How does an antibody grip a surface where oily side chains sit right beside charged ones? That is the problem posed by our site on YutD, a protein from the Terrabacteria group of bacteria. Isoleucines and tyrosines offer nonpolar surface to bury, while the lysines, arginine and acids around them need either water or a partner.

Here is the target: MNLTLDNNEYSLIKNNRDGFDEKTIVEKYTDYYEPFDYIFGDWAYGKLRLKGFYDSNNKSVTIINDIKYIDKYIEENCAYGCRYFLLKKVKKGKDKND

And here is our starting antibody Fv: VH: EVQLVESGGGLVQPGGSLRLSCAASGFTFSDYEMHWVRQAPGKGLEWVARIDPYDGDTNYADSVKGRFTISADTSKNTAYLQMNSLRAEDTAVYYCARDKNTVLLTYFDYWGQGTLVTVSS VL: DIQMTQSPSSLSASVGDRVTITCRASQDIIFGLAWYQQKPGKAPKLLIYSADSLQSGVPSRFSGSGSGTDFTLTISSLQPEDFATYYCQQGLDLPYTFGQGTKVEIK

Predicted starting complex, target first:
């Protein structure tokens, strides 16, 4: 399943306990998330939170945004049994040759 | 040392019932999700069901949904698989397996020896 | 459901050979891939988790690589005790699914 946010396409690769809600994601999305390879979202107190992650080989990766540590992030920051989802940015294969 | 011991397998007629047990030791049982994975003779592995013993949350493979029930008794460190309305295609070795205790991703770091269930008329 | 396809279905190799087994997921599983070894009459044994992490107690001749949809298990120098069937498994999304297996036979 794909989702377009601004000019970027994302693939939904994880949807835990129906955490994915397109309307709310569109409302919360900003261009801050554009550089990331992944967008993780979870629900706390009925509110959607978003967090960007990079592929481990991305130059911008740090210990707090590396996708290989996502389980640690979830353990430390998400409520037990929380609703969450993970989006992966789809490479733009049809950009104009500008 | 982590140990998982399955029991309760045997021969049963189609439409019959069996209850499998998985006795666990060597770890805090309520901290780990437990799974059943089966393997038909000469075939590959098929995930069957999971339970989180902490809150009782469960999921089932479509092939068993409505017929099998996974449960856990934390006071006995034991997971169970109640199998009803058994069919010939349920014939398999049934393994219980411990989830490696990751949140996003699921891997099975310890397995029992398996118990054979044969469904034959 | 995420389908896991292993290649080859079987292989024969000599002691000391480098062996590779591949696993392809029908959709992106990031690094949610495990490898298991199963010897006849025994339960599966976890070798590799998270695509490339070696499980405790597993010999260092076993290694994993890959991400996304394409993954590889490598045995750098095949030993007689490595005669077994190997399975990949995706752990990202329900139902968790296994590859069909690769039987490794010693020549």
């Amino acid at each position: 399943m794909n989702l377009t946010l601004d000019n970027n396409e994302y693939s939904l690769i994880k949807n835990n306990r129906d955490g994915f809600d397109e309307k709310t994601i569109v409302e919360k999305y900003t261009d801050y998330y554009e550089p990331f390879d992944y967008i993780f979202g979870d629900w706390a107190y009925g509110k959607l939170r978003l967090k960007g992650f990079y592929d481990s080989n991305n130059k911008s990766v740090t210990i707090i945004n590396d996708i290989k540590y996502i389980d640690k992030y979830i353990e430390e920051n998400c409520a037990y049994g929380c609703r969450y989802f993970l989006l992966k940015k789809v490479k733009k294969g049809k950009d104009k040759n500008d | 040392e982590v140990q998982l011991v399955e029991s309760g397998g045997g021969l049963v007629q189609p439409g019959g019932s069996l209850r499998l047990s998985c006795a666990a030791s060597g770890f805090t049982f309520s901290d780990y999700e437990m799974h059943w994975v089966r393997q038909a003779p000469g075939k590959g592995l098929e995930w069957v069901a999971r339970i989180d013993p902490y809150d009782g949350d469960t999921n089932y493979a479509d092939s068993v949904k409505g017929r099998f029930t996974i449960s856990a008794d934390t006071s006995k460190n034991t997971a169970y698989l109640q199998m009803n309305s058994l069919r010939a295609e349920d014939t398999a070795v049934y393994y219980c397996a411990r989830d490696k205790n990751t949140v996003l991703l699921t891997y099975f770091d310890y397995w029992g020896q398996g118990t054979l269930v044969t469904v034959s008329s | 459901d995420i389908q896991m396809t292993q290649s080859p279905s079987s292989l024969s190799a000599s002691v000391g050979d480098r062996v590779t087994i591949t696993c392809r997921a029908s959709q992106d599983i990031i690094f949610g891939l495990a490898w298991y070894q199963q010897k006849p009459g025994k339960a599966p044994k976890l070798l590799i988790y998270s695509a490339d992490s070696l499980q405790s107690g597993v010999p260092s001749r076993f290694s994993g690589s890959g991400s996304g949809t394409d993954f590889t298990l490598t045995i750098s120098s095949l030993q007689p005790e490595d005669f077994a069937t190997y399975y990949c498994q995706q752990g990202l999304d329900l139902p968790y699914t296994f590859g069909q297996g690769t039987k490794v036979e010693i020549k």

Every structure and binding outcome you will meet is a computer prediction, with no measurement behind it. H: and L: mark the binder's heavy and light chains, numbered sequentially along each, and residues without a prefix are the target's.

At the start, the third heavy-chain loop lays H:V103 and H:L104 against I74, on a target helix. The second loop meets R17 and Y80, while the light chain touches I13, K14, Y38, I67, K68 and K88. Each mutant is made from the baseline, the best design so far, and compared with it.

Carrying H:D55->S, the binder is predicted to hold the target about as well as the baseline does. The aspartate only grazes R17 and Y80, and the serine makes no lasting contact. The binder docks differently, but we keep the baseline.

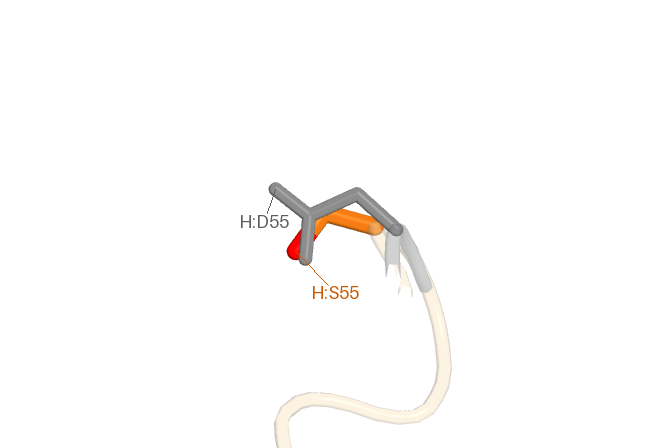
H:D55->S, with the old binder laid onto the new pose and no target residue near enough to draw; close-ups show old side chains in gray, new ones in orange and the target in blue. These views use one predicted model apiece and draw its polar contacts as dashes; the text counts only contacts that most of the models share.

Were the binder to take on H:L104->R, the predicted result would be a loss of binding. The leucine rests against K14, I74 and Y84, and its backbone hydrogen-bonds to D71. With arginine, no reliable pose emerges. Presumably a positive charge is unwelcome on a largely nonpolar patch beside a lysine.

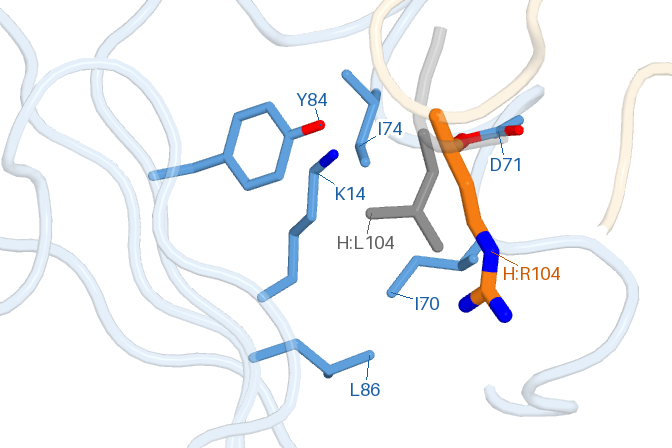
H:L104->R among K14, I70, D71, I74, Y84 and L86.

When H:L105->I is introduced, predicted binding holds steady. The leucine just brushes D71, and the isoleucine has no regular partner. The pose shifts: H:T102 reaches D71 and H:V103 reaches I70, while H:D52 loses Y80 and H:L104 loses contacts with K14 and D71. These may roughly cancel, and the baseline stays.

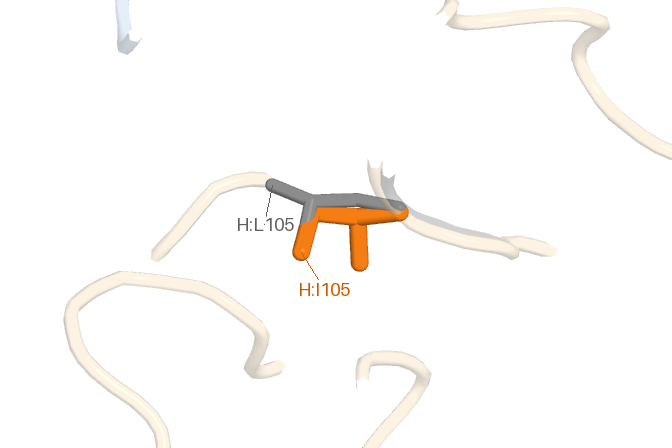
H:L105->I, with the old binder laid onto the new pose and no target residue within drawing range.

Carrying H:D52->Y/H:L104->Y/L:F31->L, the binder forms a weaker predicted interaction than the baseline. The original residues supply a hydrogen bond to Y80, the packing around I74, and a ring against I67 and K68. The mutant finds no convincing pose, and we cannot say which replacement is responsible.

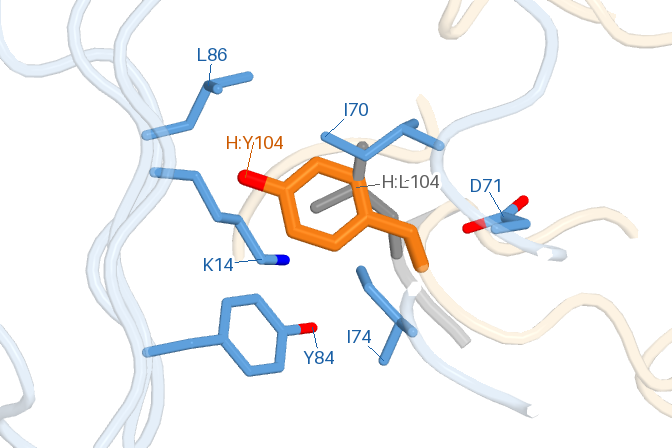
H:L104->Y, laid onto the earlier pose, near K14, I70, D71, I74, Y84 and L86.

With L:F31->N alone, we would expect a loss of binding. Phenylalanine covers I67 and K68, whose side chain is mostly hydrocarbon despite its charged tip. With asparagine the docking becomes uncertain, probably because a small polar amide cannot provide that cover.

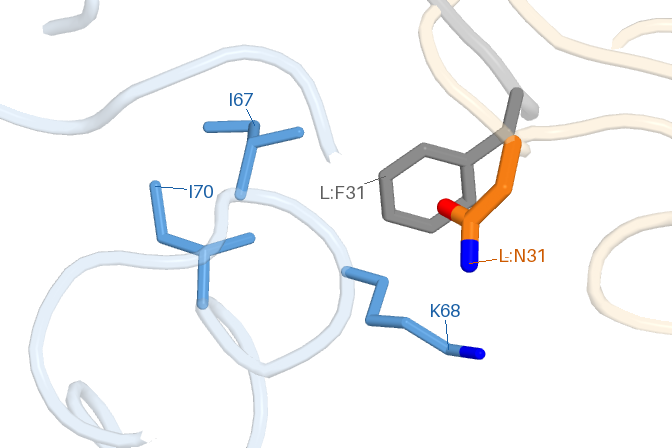
L:F31->N beside I67, K68 and I70.

When H:V103->K is introduced, predicted binding improves. Valine touches I74 and makes a backbone hydrogen bond to Y84. Lysine keeps both, adds a backbone bond to D71, and lies along D71 and E75. Elsewhere, H:D52 gains a salt bridge with R17, and L:I30 reaches I67. The lysine itself forms no salt bridge, so the gain may reflect better seating more than charge. This becomes our baseline.

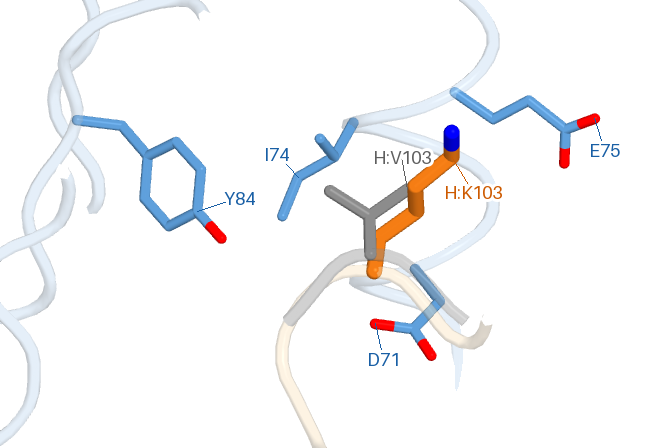
H:V103->K with D71, I74, E75 and Y84.

Carrying H:D52->M, the binder roughly matches the baseline in predicted strength. Methionine gives up the salt bridge to R17 and the hydrogen bond to Y80, which it now only skims, and L:I30 leaves I67. The contacts do not explain why this costs so little. We keep the aspartate.

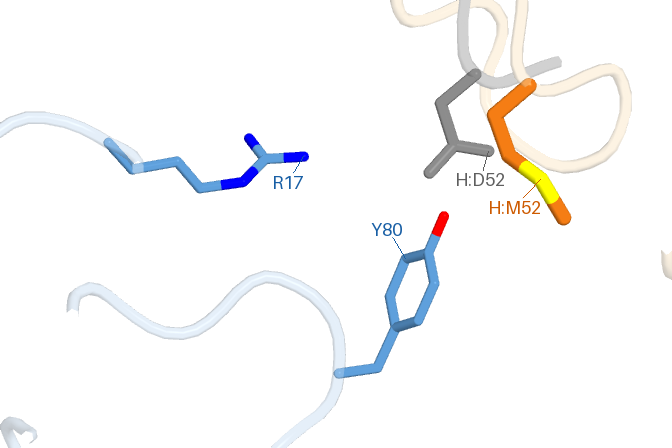
H:D52->M near R17 and Y80.

Were the binder to take on H:L104->K, the predicted loss of binding would be large. In this baseline the leucine nestles among K14, I70, I74 and L86, with backbone bonds to K14 and D71. Lysine, like arginine, leaves no dependable pose, again suggesting that this hollow resists positive charge.

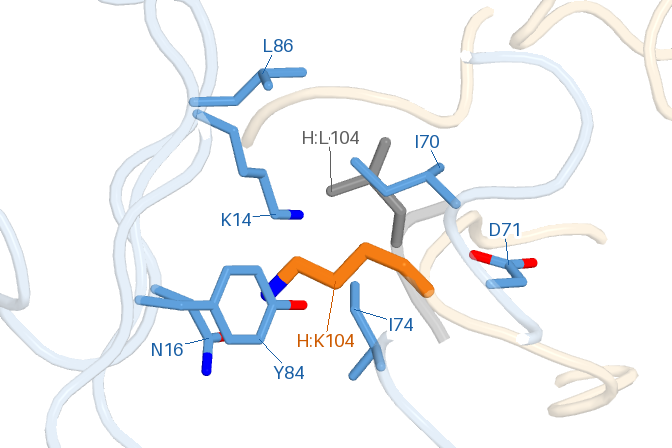
H:L104->K, laid onto the earlier pose, among K14, N16, I70, D71, I74, Y84 and L86.

When H:D52->L/H:T102->H/H:L104->Y is introduced, predicted binding declines sharply. We replace a partner of R17 and Y80, a threonine that hardly reaches D71, and the leucine in the hollow. No credible pose results, and although tyrosine at H:104 appears again, its effect cannot be separated from the others.

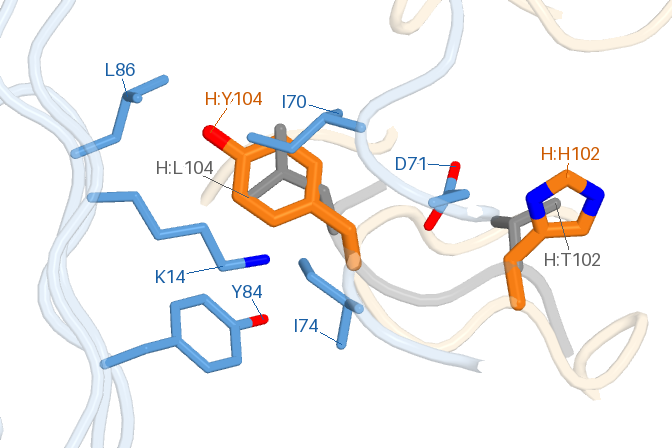
H:L104->Y and H:T102->H, with K14, I70, D71, I74, Y84 and L86.

Carrying H:K103->V/L:L92->F, the binder is predicted to bind far more weakly than the baseline. The lysine lies along the helix, and L:L92 hydrogen-bonds to K14 through its backbone; the mutant has no trustworthy pose. But notice that this is simply our starting design, which does dock, plus L:L92->F. That points to the ring, perhaps too bulky so close to K14.

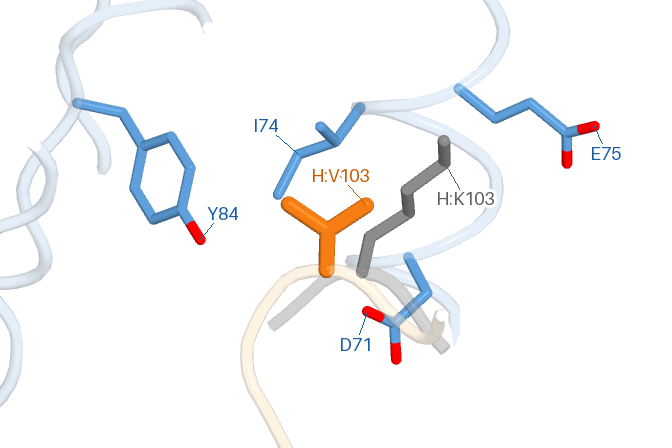
H:K103->V beside D71, I74, E75 and Y84.

Were the binder to take on H:L104->F, the predicted result would be an improvement in binding. Phenylalanine preserves the leucine's two backbone bonds and its packing on K14, I70, I74 and L86, and adds packing against D71 and Y84. A broader, uncharged side chain apparently fills the hollow better. We carry it forward.

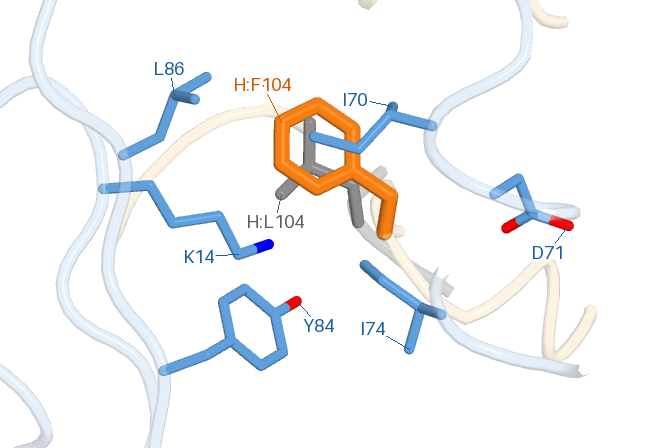
H:L104->F among K14, I70, D71, I74, Y84 and L86.

When H:F104->Y/L:D28->P is introduced, predicted binding falls steeply, and the pose becomes unreliable. Tyrosine adds a hydroxyl to the closely packed ring, while proline removes the salt bridge to K88 and constrains the loop. Either could be the cause, so the baseline stands.

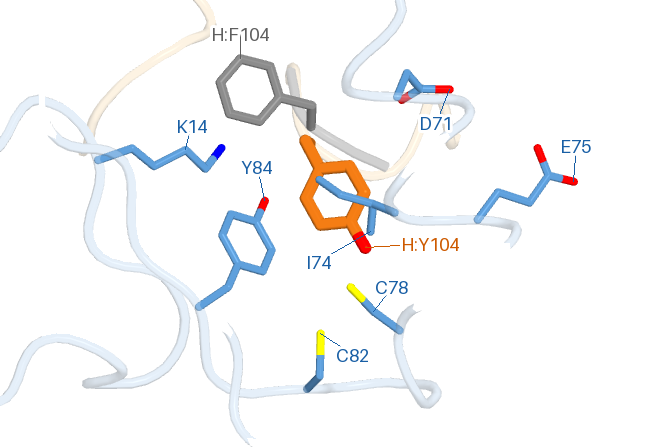
H:F104->Y, laid onto the earlier pose, with K14, D71, I74, E75, C78, C82 and Y84.

Carrying H:T102->L/L:L94->T, the binder forms a stronger predicted interaction than the baseline. Leucine presses against D71, which threonine only grazed. H:L105 gains a backbone bond to D71, while H:K103 stops packing on it. Position L:94 has no stable contact before or after. The visible changes centre on D71, but neither replacement is tested alone, and both enter the baseline.

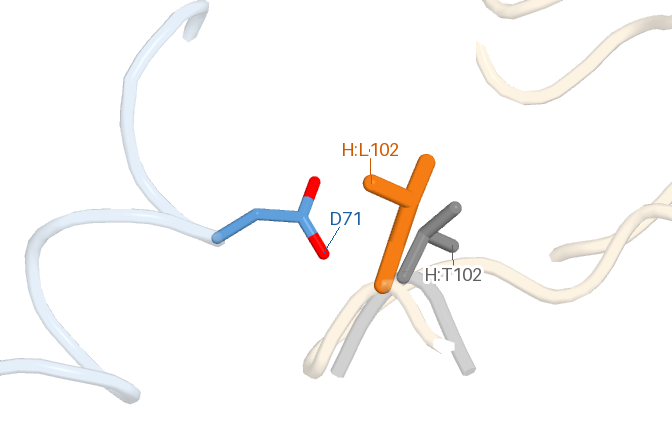
H:T102->L next to D71.

With H:K103->V/H:L105->Y/H:Y107->F, we would expect an improvement in binding. Valine packs on D71, I74 and E75, though the backbone bonds at H:103 and H:105 are gone, and neither new ring touches the target consistently. H:F104 loses L86 and its bond to D71, and L:F31 loses I67. In exchange, L:D28 hydrogen-bonds to Y38, and L:D93 meets K14 and bonds to the backbone of N15. The binder seems to settle in favor of these light-chain contacts, and we adopt all three replacements.

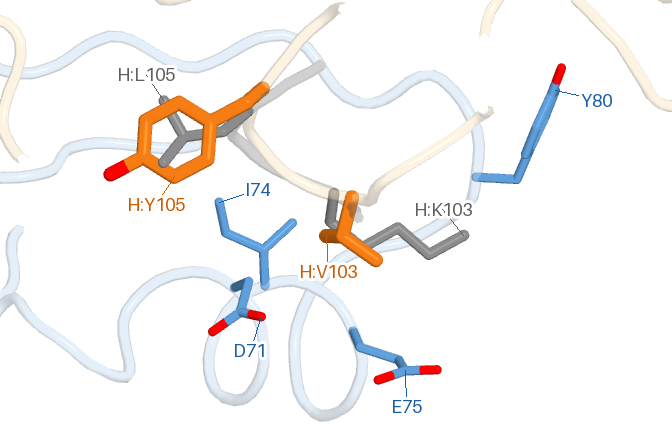
H:K103->V and H:L105->Y, with D71, I74, E75 and Y80.

When H:R50->W/H:Y54->I/L:D93->I is introduced, predicted binding declines. Tryptophan removes a positive charge close to R17 but finds no partner. H:I54 gives up the tyrosine's packing on Y80, and L:I93 loses the bond to N15, merely brushing I13 and K14. H:D52 also loses Y80, and H:D57 loses R17. A restored backbone bond from H:V103 to Y84 and a new salt bridge from L:D52 to K68 apparently fail to compensate, so the baseline stays.

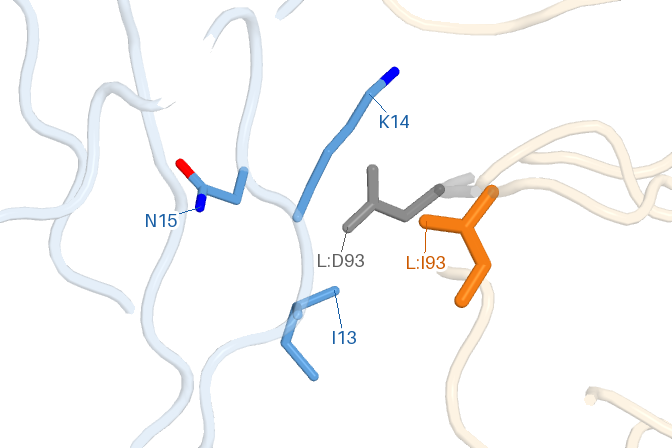
L:D93->I near I13, K14 and N15.

That leaves the design carrying H:T102->L/H:L104->F/H:L105->Y/H:Y107->F/L:L94->T as our best overall, with a confidently modelled interface and far better predicted binding than the start.

Here is its sequence: VH: EVQLVESGGGLVQPGGSLRLSCAASGFTFSDYEMHWVRQAPGKGLEWVARIDPYDGDTNYADSVKGRFTISADTSKNTAYLQMNSLRAEDTAVYYCARDKNLVFYTFFDYWGQGTLVTVSS VL: DIQMTQSPSSLSASVGDRVTITCRASQDIIFGLAWYQQKPGKAPKLLIYSADSLQSGVPSRFSGSGSGTDFTLTISSLQPEDFATYYCQQGLDTPYTFGQGTKVEIK

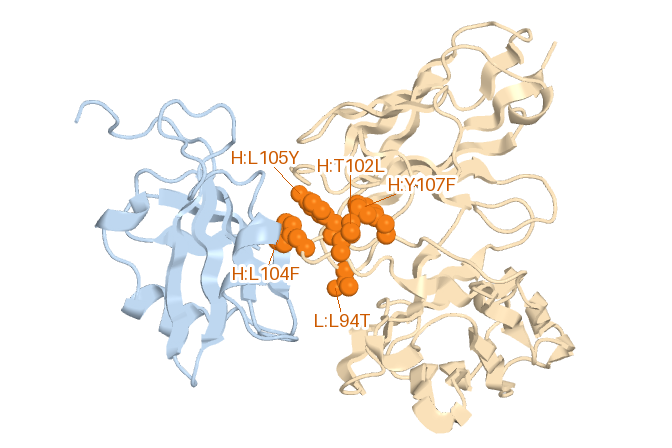
The final complex, with the target in pale blue, the binder in pale orange and side chains that differ from the start as orange spheres.

So what does this target want? The predictions favor a nonpolar side chain at H:104, phenylalanine over leucine, set among K14, I70, I74 and Y84. Beside it, H:103 should lie along D71, I74 and E75, which valine or lysine can do depending on the neighbors. On the light chain, they favor phenylalanine at L:31 against K68 and leucine at L:92 against I13 and K14.

Around that core, the best model pairs L:D28 with K88 and Y38, L:D93 with N15, and H:Y54 with Y80. Aspartates at H:52, H:55 and H:57 meet R17, although the first two could each be replaced in earlier baselines at little predicted cost.

The predictions argue against positive charge at H:104, a small polar residue at L:31 and, probably, a ring at L:92. Tyrosine at H:104 is also suspect, though it never appears without other replacements.